# Mutations in a nanobody against an archaeal KEOPS complex subunit

The nanobody covers a largely helical surface of its target, an archaeal KEOPS complex subunit, where nonpolar side chains lie among charged ones. All structures and binding effects described here are computed, not measured in a laboratory.

Target sequence: MRIRCELILDFKDEKQAKDVYQAVNLDDKGFIESHVEGNKIIAYVESKTIPSLLHTLDDYLACLSIAEKISGGED

Starting nanobody: QVQLVESGGGLVQAGGSLRLSCAASGYISSSYSFGWFRQAPGKEREGVAAMLSRYDATLYADSVKGRFTISRDKGKNTVYLQMDSLKPEDTATYYCAAVRGLRVGSLEYHWGQGTQVTVSS

The two are predicted to dock like this:
């Protein structure tokens, strides 16, 4: 089985998207390839199994959550 | 079951330094990211710094970048916030937070009780 997933993440503005991207984008260890387009992060996740995909997404989304709170400033 | 206790707050003159500690107890795993948040009276709580579970990457609010440093000890049971070049506008209650994903669309946040930092001019 080969699973490919695309995430489109909309941020308040381009600065927030870039700040979050720089924090979560780590080339050497990623199962995730991503880039910034305007106020968005486009992320591609590839996995051979559903459990591995879910673990990768859970970890990535938790990191994005706290990174957004730090870069967004309010609330 | 994670419990967070902040310490190290106090009164300091502008330009001074403080080091906050966040002692984590309970089931701590490598899947937790840690953050520092602060809230001044009459204001909404704002993010200050985070150390992400992915590769211990760090991120800072613009208002503190270059002045504050988040770190953790090798045992990973204590997270620190080194605060240098403190300003009166840094006066707030500082909270430690821990977060991990439970499953897609579900997050587990844990918050400490807070420690007061007061910076006098």
């Amino acid at each position: 089985m080969r699973i490919r997933c695309e995430l489109i993440l909309d941020f308040k503005d381009e600065k927030q998207a870039k700040d979050v991207y720089q924090a979560v984008n780590l080339d050497d260890k990623g199962f995730i390839e991503s880039h910034v387009e305007g106020n968005k992060i486009i992320a591609y996740v590839e996995s051979k199994t559903i459990p591995s995909l879910l673990h990768t997404l859970d970890d990535y989304l938790a990191c994005l959550s706290i990174a957004e709170k730090i870069s967004g400033g309010e609330d | 079951q994670v419990q967070l206790v902040e310490s190290g707050g106090g009164l300091v003159q502008a330009g001074g330094s403080l080091r906050l500690s966040c002692a984590a107890s309970g089931y701590i795993s490598s899947s937790y990211s840690f953050g520092w948040f602060r809230q001044a009276p009459g204001k909404e709580r704002e993010g200050v710094a985070a150390m992400l579970s992915r590769y211990d990457a760090t991120l800072y609010a613009d208002s503190v970048k270059g002045r504050f440093t988040i770190s953790r000890d090798k045992g990973k049971n204590t997270v620190y916030l080194q605060m240098d070049s403190l300003k009166p506008e840094d006066t707030a209650t500082y909270y430690c937070a821990a977060v991990r994903g439970l499953r897609v669309g579900s997050l587990e946040y844990h918050w400490g009780q807070g420690t007061q930092v007061t910076v006098s001019s």

Numbering is sequential along each chain and follows no antibody scheme. Target residues are always identified as such; all others belong to the binder.

Candidate 1. The computed verdict on R54Y with G101L is greatly reduced binding relative to the starting design. Originally, R54 in CDR2 rests against target C63, and G101 in CDR3 grazes target D58 and A62. The variant cannot be placed reliably, so lost charge and crowding at the glycine site are only possible explanations.

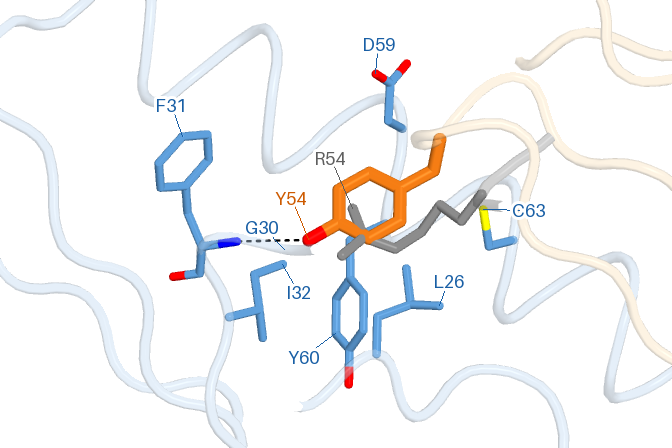
R54Y, with the old side chain in gray, the new one in orange and target residues, including D59, Y60 and C63, in blue. The close-ups each come from a single predicted structure, whose polar contacts are dashed; the text follows the consensus of the predictions, so the two can differ.

Candidate 2. For A50W with L107H, the model expects binding to fall sharply. A50 in CDR2 sits against target I66 and I70, and L107 in CDR3 against target A62. No dependable complex emerges. Tryptophan may be too large for the alanine site, although the more polar histidine could also contribute.

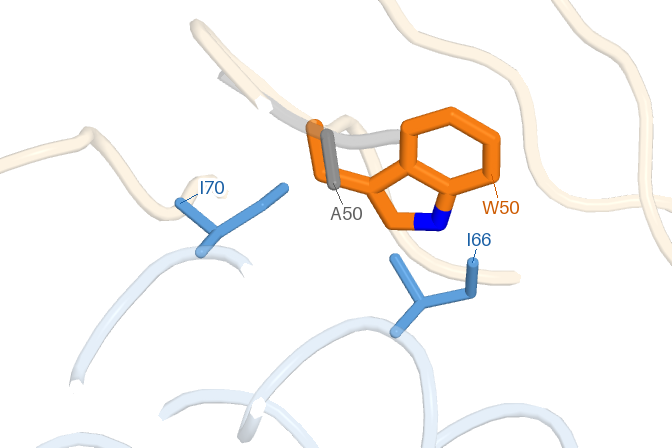
A50W beside target I66 and I70.

Candidate 3. Compared with the starting design, the S33N, Y109F variant is predicted to bind worse. N33 in CDR1 meets target I66, which serine only brushes. F109 in CDR3 still lies against target K69 but lacks the hydroxyl that hydrogen-bonds to target S65. That loss is a plausible cause, though contacts also shift elsewhere.

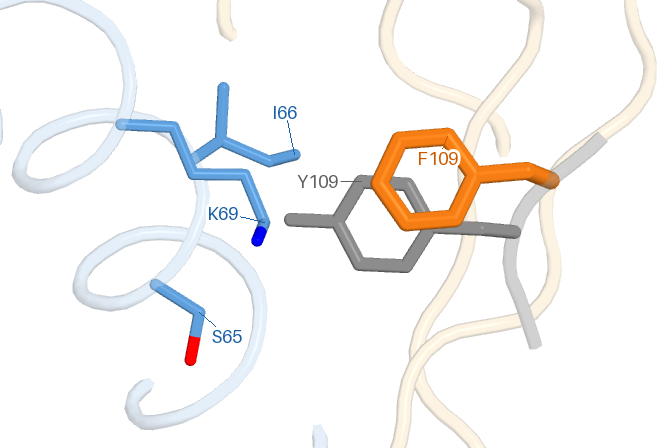
Y109F with target S65, I66 and K69.

Candidate 4. The S33N, L59M variant probably binds more strongly, according to the model, and becomes the best design so far. In CDR2, L59 touches target A23, A67 and I70; the longer, flexible methionine also reaches target D19, V20 and S71. N33 settles against target C63, and Y55 gains target V24, Y60 and C63. Broader packing may explain the gain, but neither mutation is tested alone.

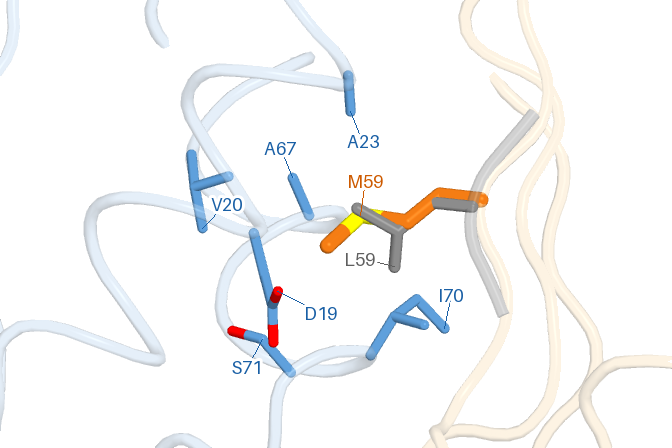
L59M among target D19, V20, A23, A67, I70 and S71.

Candidate 5. Combining R54W, M59W and G101N is predicted to strongly disfavor binding. In the best design so far, R54 forms a salt bridge with target D59, M59 spans two target helices, and G101 lies close to the target surface. The variant has no trustworthy binding geometry. Losing the salt bridge or adding bulk could be responsible.

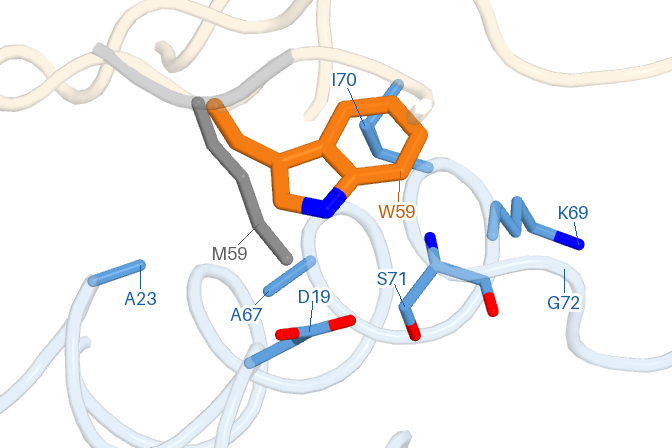
M59W, with the variant laid onto the earlier design's pose, near target D19, A23, A67 and I70.

Candidate 6. S30D, M59L and R103G leave the modelled hold on the target about as it was and are not kept. D30 in CDR1 makes no lasting contact, and leucine gives up methionine's extra reach. In CDR3, where R103 only skims target D58, G103 forms a backbone hydrogen bond to it. These effects may cancel, or each may be small.

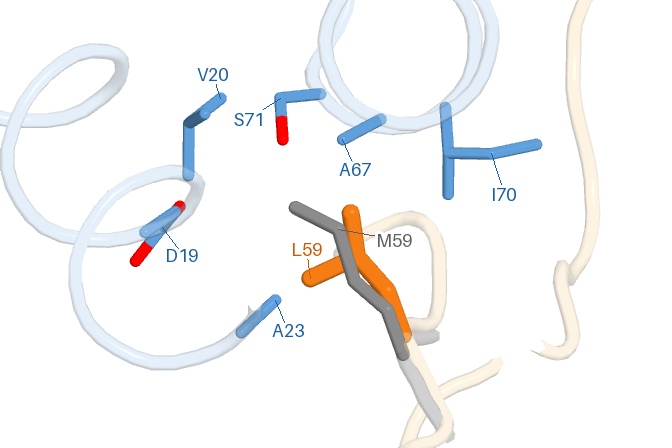
M59L among target D19, V20, A23, A67, I70 and S71.

Candidate 7. The predicted verdict on S31K with Y55F is essentially unchanged binding, so candidate 4 stands. S31 in CDR1 scarcely reaches target D59, whereas lysine forms a salt bridge with it and a hydrogen bond with target H55. F55 retains most of the ring's packing but loses target L26 and the hydrogen bond to the backbone of target V24, possibly offsetting the new contacts.

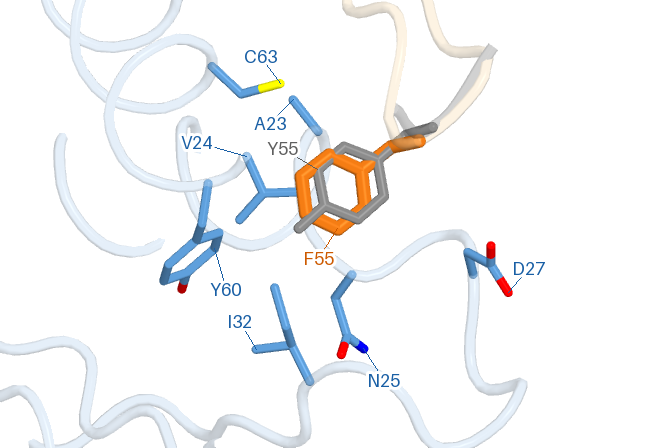
Y55F near target V24, Y60 and C63.

Candidate 8. For S31R with R103G, the model expects binding to rise, and both mutations are carried forward. Unlike serine, R31 pairs with target D59 while packing against and hydrogen-bonding to target H55. G103 again bonds to target D58 through its backbone. Similar contacts bring no net gain in candidates 6 and 7; here they may help because they occur together, with Y55 and M59 intact.

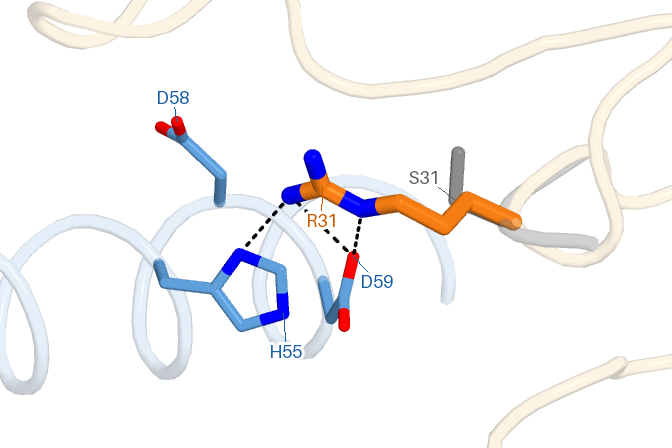
S31R with target H55, D58 and D59.

Candidate 9. Set against the best design so far, the S29D, A57S, L102F variant has better predicted binding and takes its place. In CDR2, A57 only brushes target A23, while serine adds a small hydroxyl that hydrogen-bonds to that residue's backbone. This is the likeliest contributor, though not isolated: position 29 remains without stable contact, and position 102 still only grazes target D58.

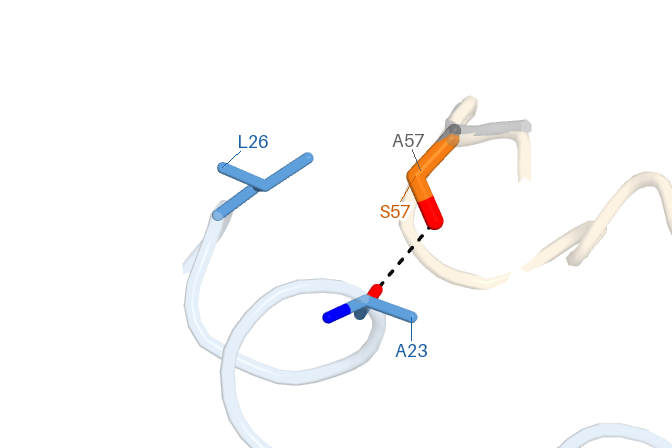
A57S beside target A23 and L26.

Candidate 10. The S30D, L107I variant probably binds about as strongly as candidate 9, by the model's estimate, and is set aside. Position 30 again makes no persistent contact. Isoleucine at 107 trades target A62 for target L61, apparently an even exchange of nonpolar packing.

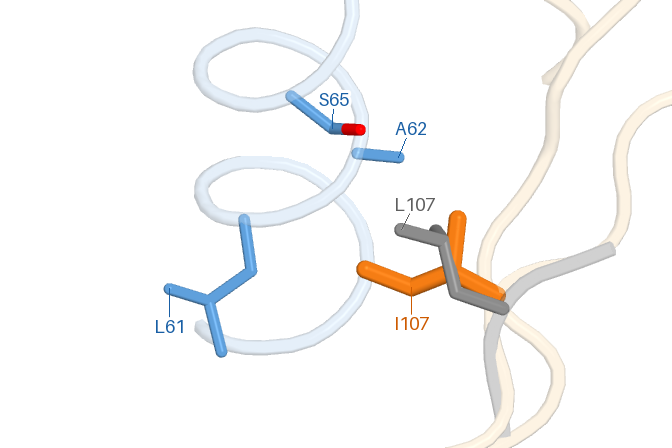
L107I with target L61, A62 and S65.

Candidate 11. Together, N33I, V99Y and Y109V are expected to disfavor binding. I33 adds target A62 to its contact with target C63, and Y99 in CDR3 adds target S65 to target I66. However, V109 loses tyrosine's packing on target K69 and its hydrogen bonds to target S65 and the target I66 backbone. L52 and Y55 also lose contacts. As in candidate 3, the result suggests that Y109 is valuable.

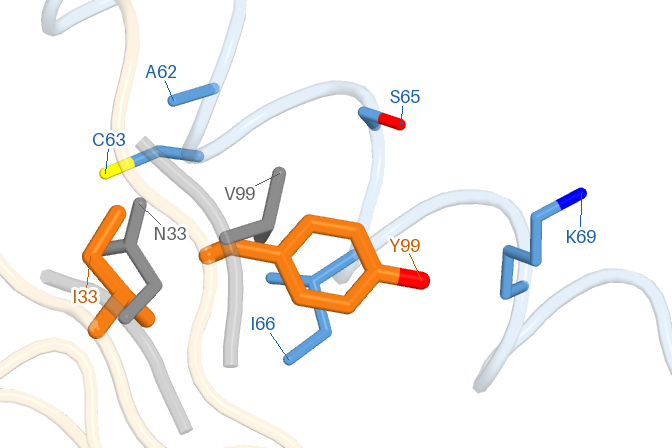
N33I and V99Y near target A62, C63, S65 and I66.

Candidate 12. R31G with L52H leaves the predicted hold on the target much looser. Glycine forfeits both the salt bridge to target D59 and the packing on target H55. In CDR2, H52 keeps target C63 but loses target A23, and Y55 parts from target V24 and Y60. Both the missing charge pair and a polar ring in a nonpolar site could contribute.

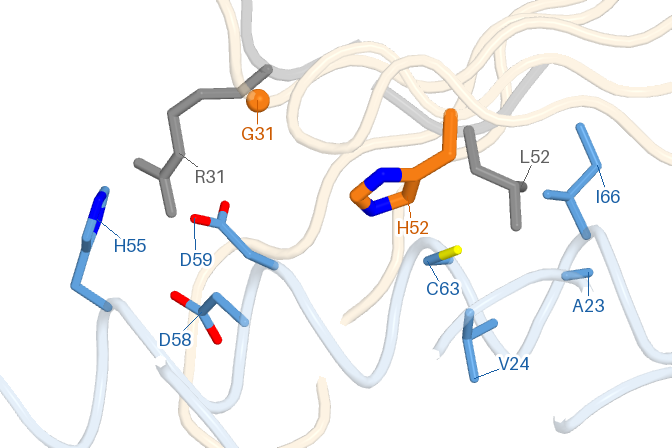
L52H and R31G with target A23, H55, D59 and C63.

Candidate 13. The modelled verdict on F34R with L107I is roughly unchanged binding, and neither is retained. Position 34 in CDR1 hardly meets target I66 with either side chain. I107 exchanges target A62 for target L61 and S65, again suggesting that either aliphatic residue serves here.

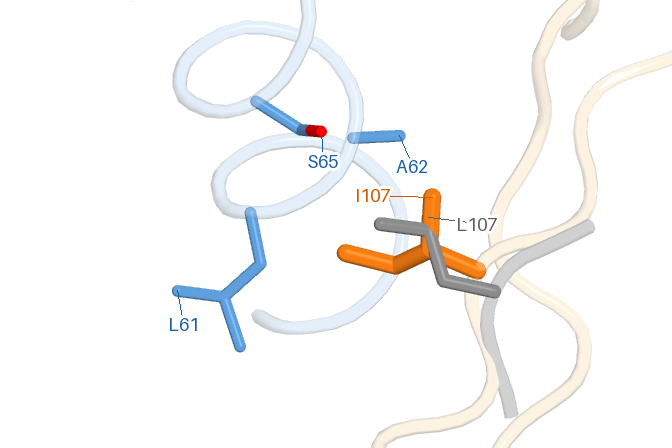
L107I beside target L61, A62 and S65.

Candidate 14. For G35S with G103D, the model expects binding to fall. D103 preserves the backbone hydrogen bond to target D58 but brings a negative charge close to it, which is probably repulsive. Position 35 in CDR1 remains marginal to target I66, yet A50 and Y109 lose their contacts with that residue, so the serine may also play a part.

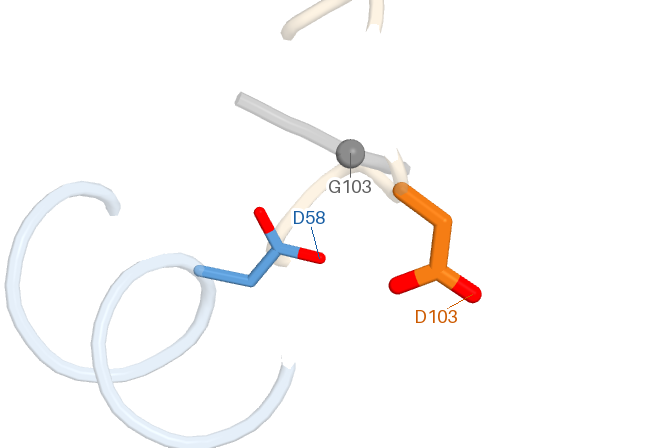
G103D next to target D58.

Candidate 15. Compared with candidate 9, the S53T, M59L variant has about equivalent predicted binding and is not adopted. Position 53 in CDR2 has no consistent contact before or after. Leucine keeps target A23, A67 and I70 while losing target D19, V20 and S71, which suggests that methionine's additional reach is not essential.

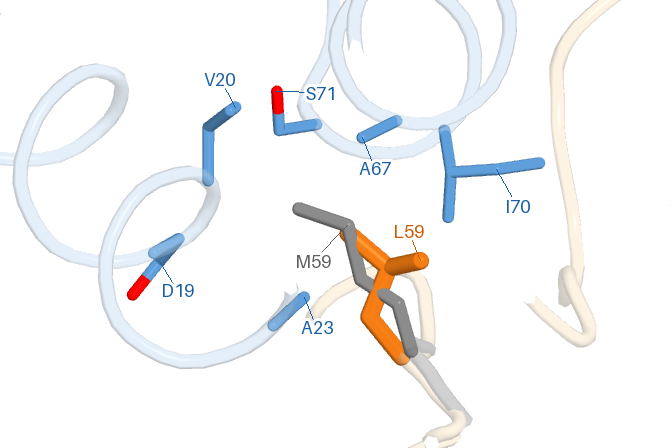
M59L with target D19, V20, A23, A67, I70 and S71.

Candidate 16. The R54T, R100L, G103Y variant probably binds far less strongly, the model predicts. T54 still touches target D59 but cannot form arginine's salt bridge. Position 100 in CDR3 remains peripheral to target A62. Y103 keeps the backbone bond to target D58 and adds packing on target L54 and D58. The lost charge pair is a reasonable explanation, although the three effects cannot be separated.

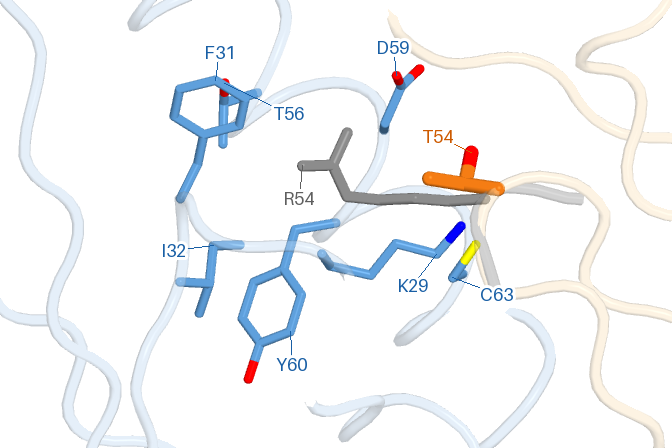
R54T near target T56, D59, Y60 and C63.

The best design overall is candidate 9, carrying S29D, S31R, S33N, A57S, L59M, L102F and R103G. It is predicted to bind far better than the starting nanobody, with moderate confidence in the modelled interface.

Final sequence: QVQLVESGGGLVQAGGSLRLSCAASGYIDSRYNFGWFRQAPGKEREGVAAMLSRYDSTMYADSVKGRFTISRDKGKNTVYLQMDSLKPEDTATYYCAAVRGFGVGSLEYHWGQGTQVTVSS

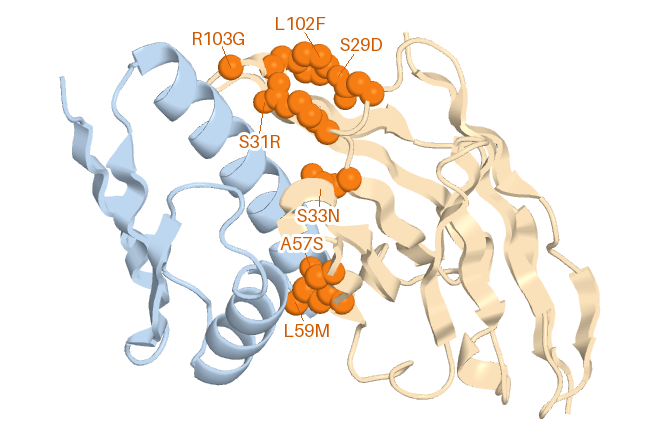
The final complex, with the target in pale blue, the binder in pale orange and side chains that differ from the start as orange spheres.

The predictions favor a binder that covers the nonpolar patch around target A23, C63, I66, A67 and I70 with closely fitting side chains: F37, a small A50, aliphatic L52 and V99, an aromatic ring at 55, and methionine or leucine at 59. Leucine or isoleucine serves nearby at 107. Around this patch, they favor arginines at 31 and 54 facing target D59, glycine at 103 bonding to target D58, and hydroxyls on S57 and Y109 for the target A23 backbone and target S65, respectively.

They disfavor designs that remove either arginine or Y109, put an acid beside target D58, introduce histidine at 52, or add bulk through tryptophan at 50 or 59 or a side chain at 101. Because every candidate combines mutations, these preferences for individual positions remain inferences.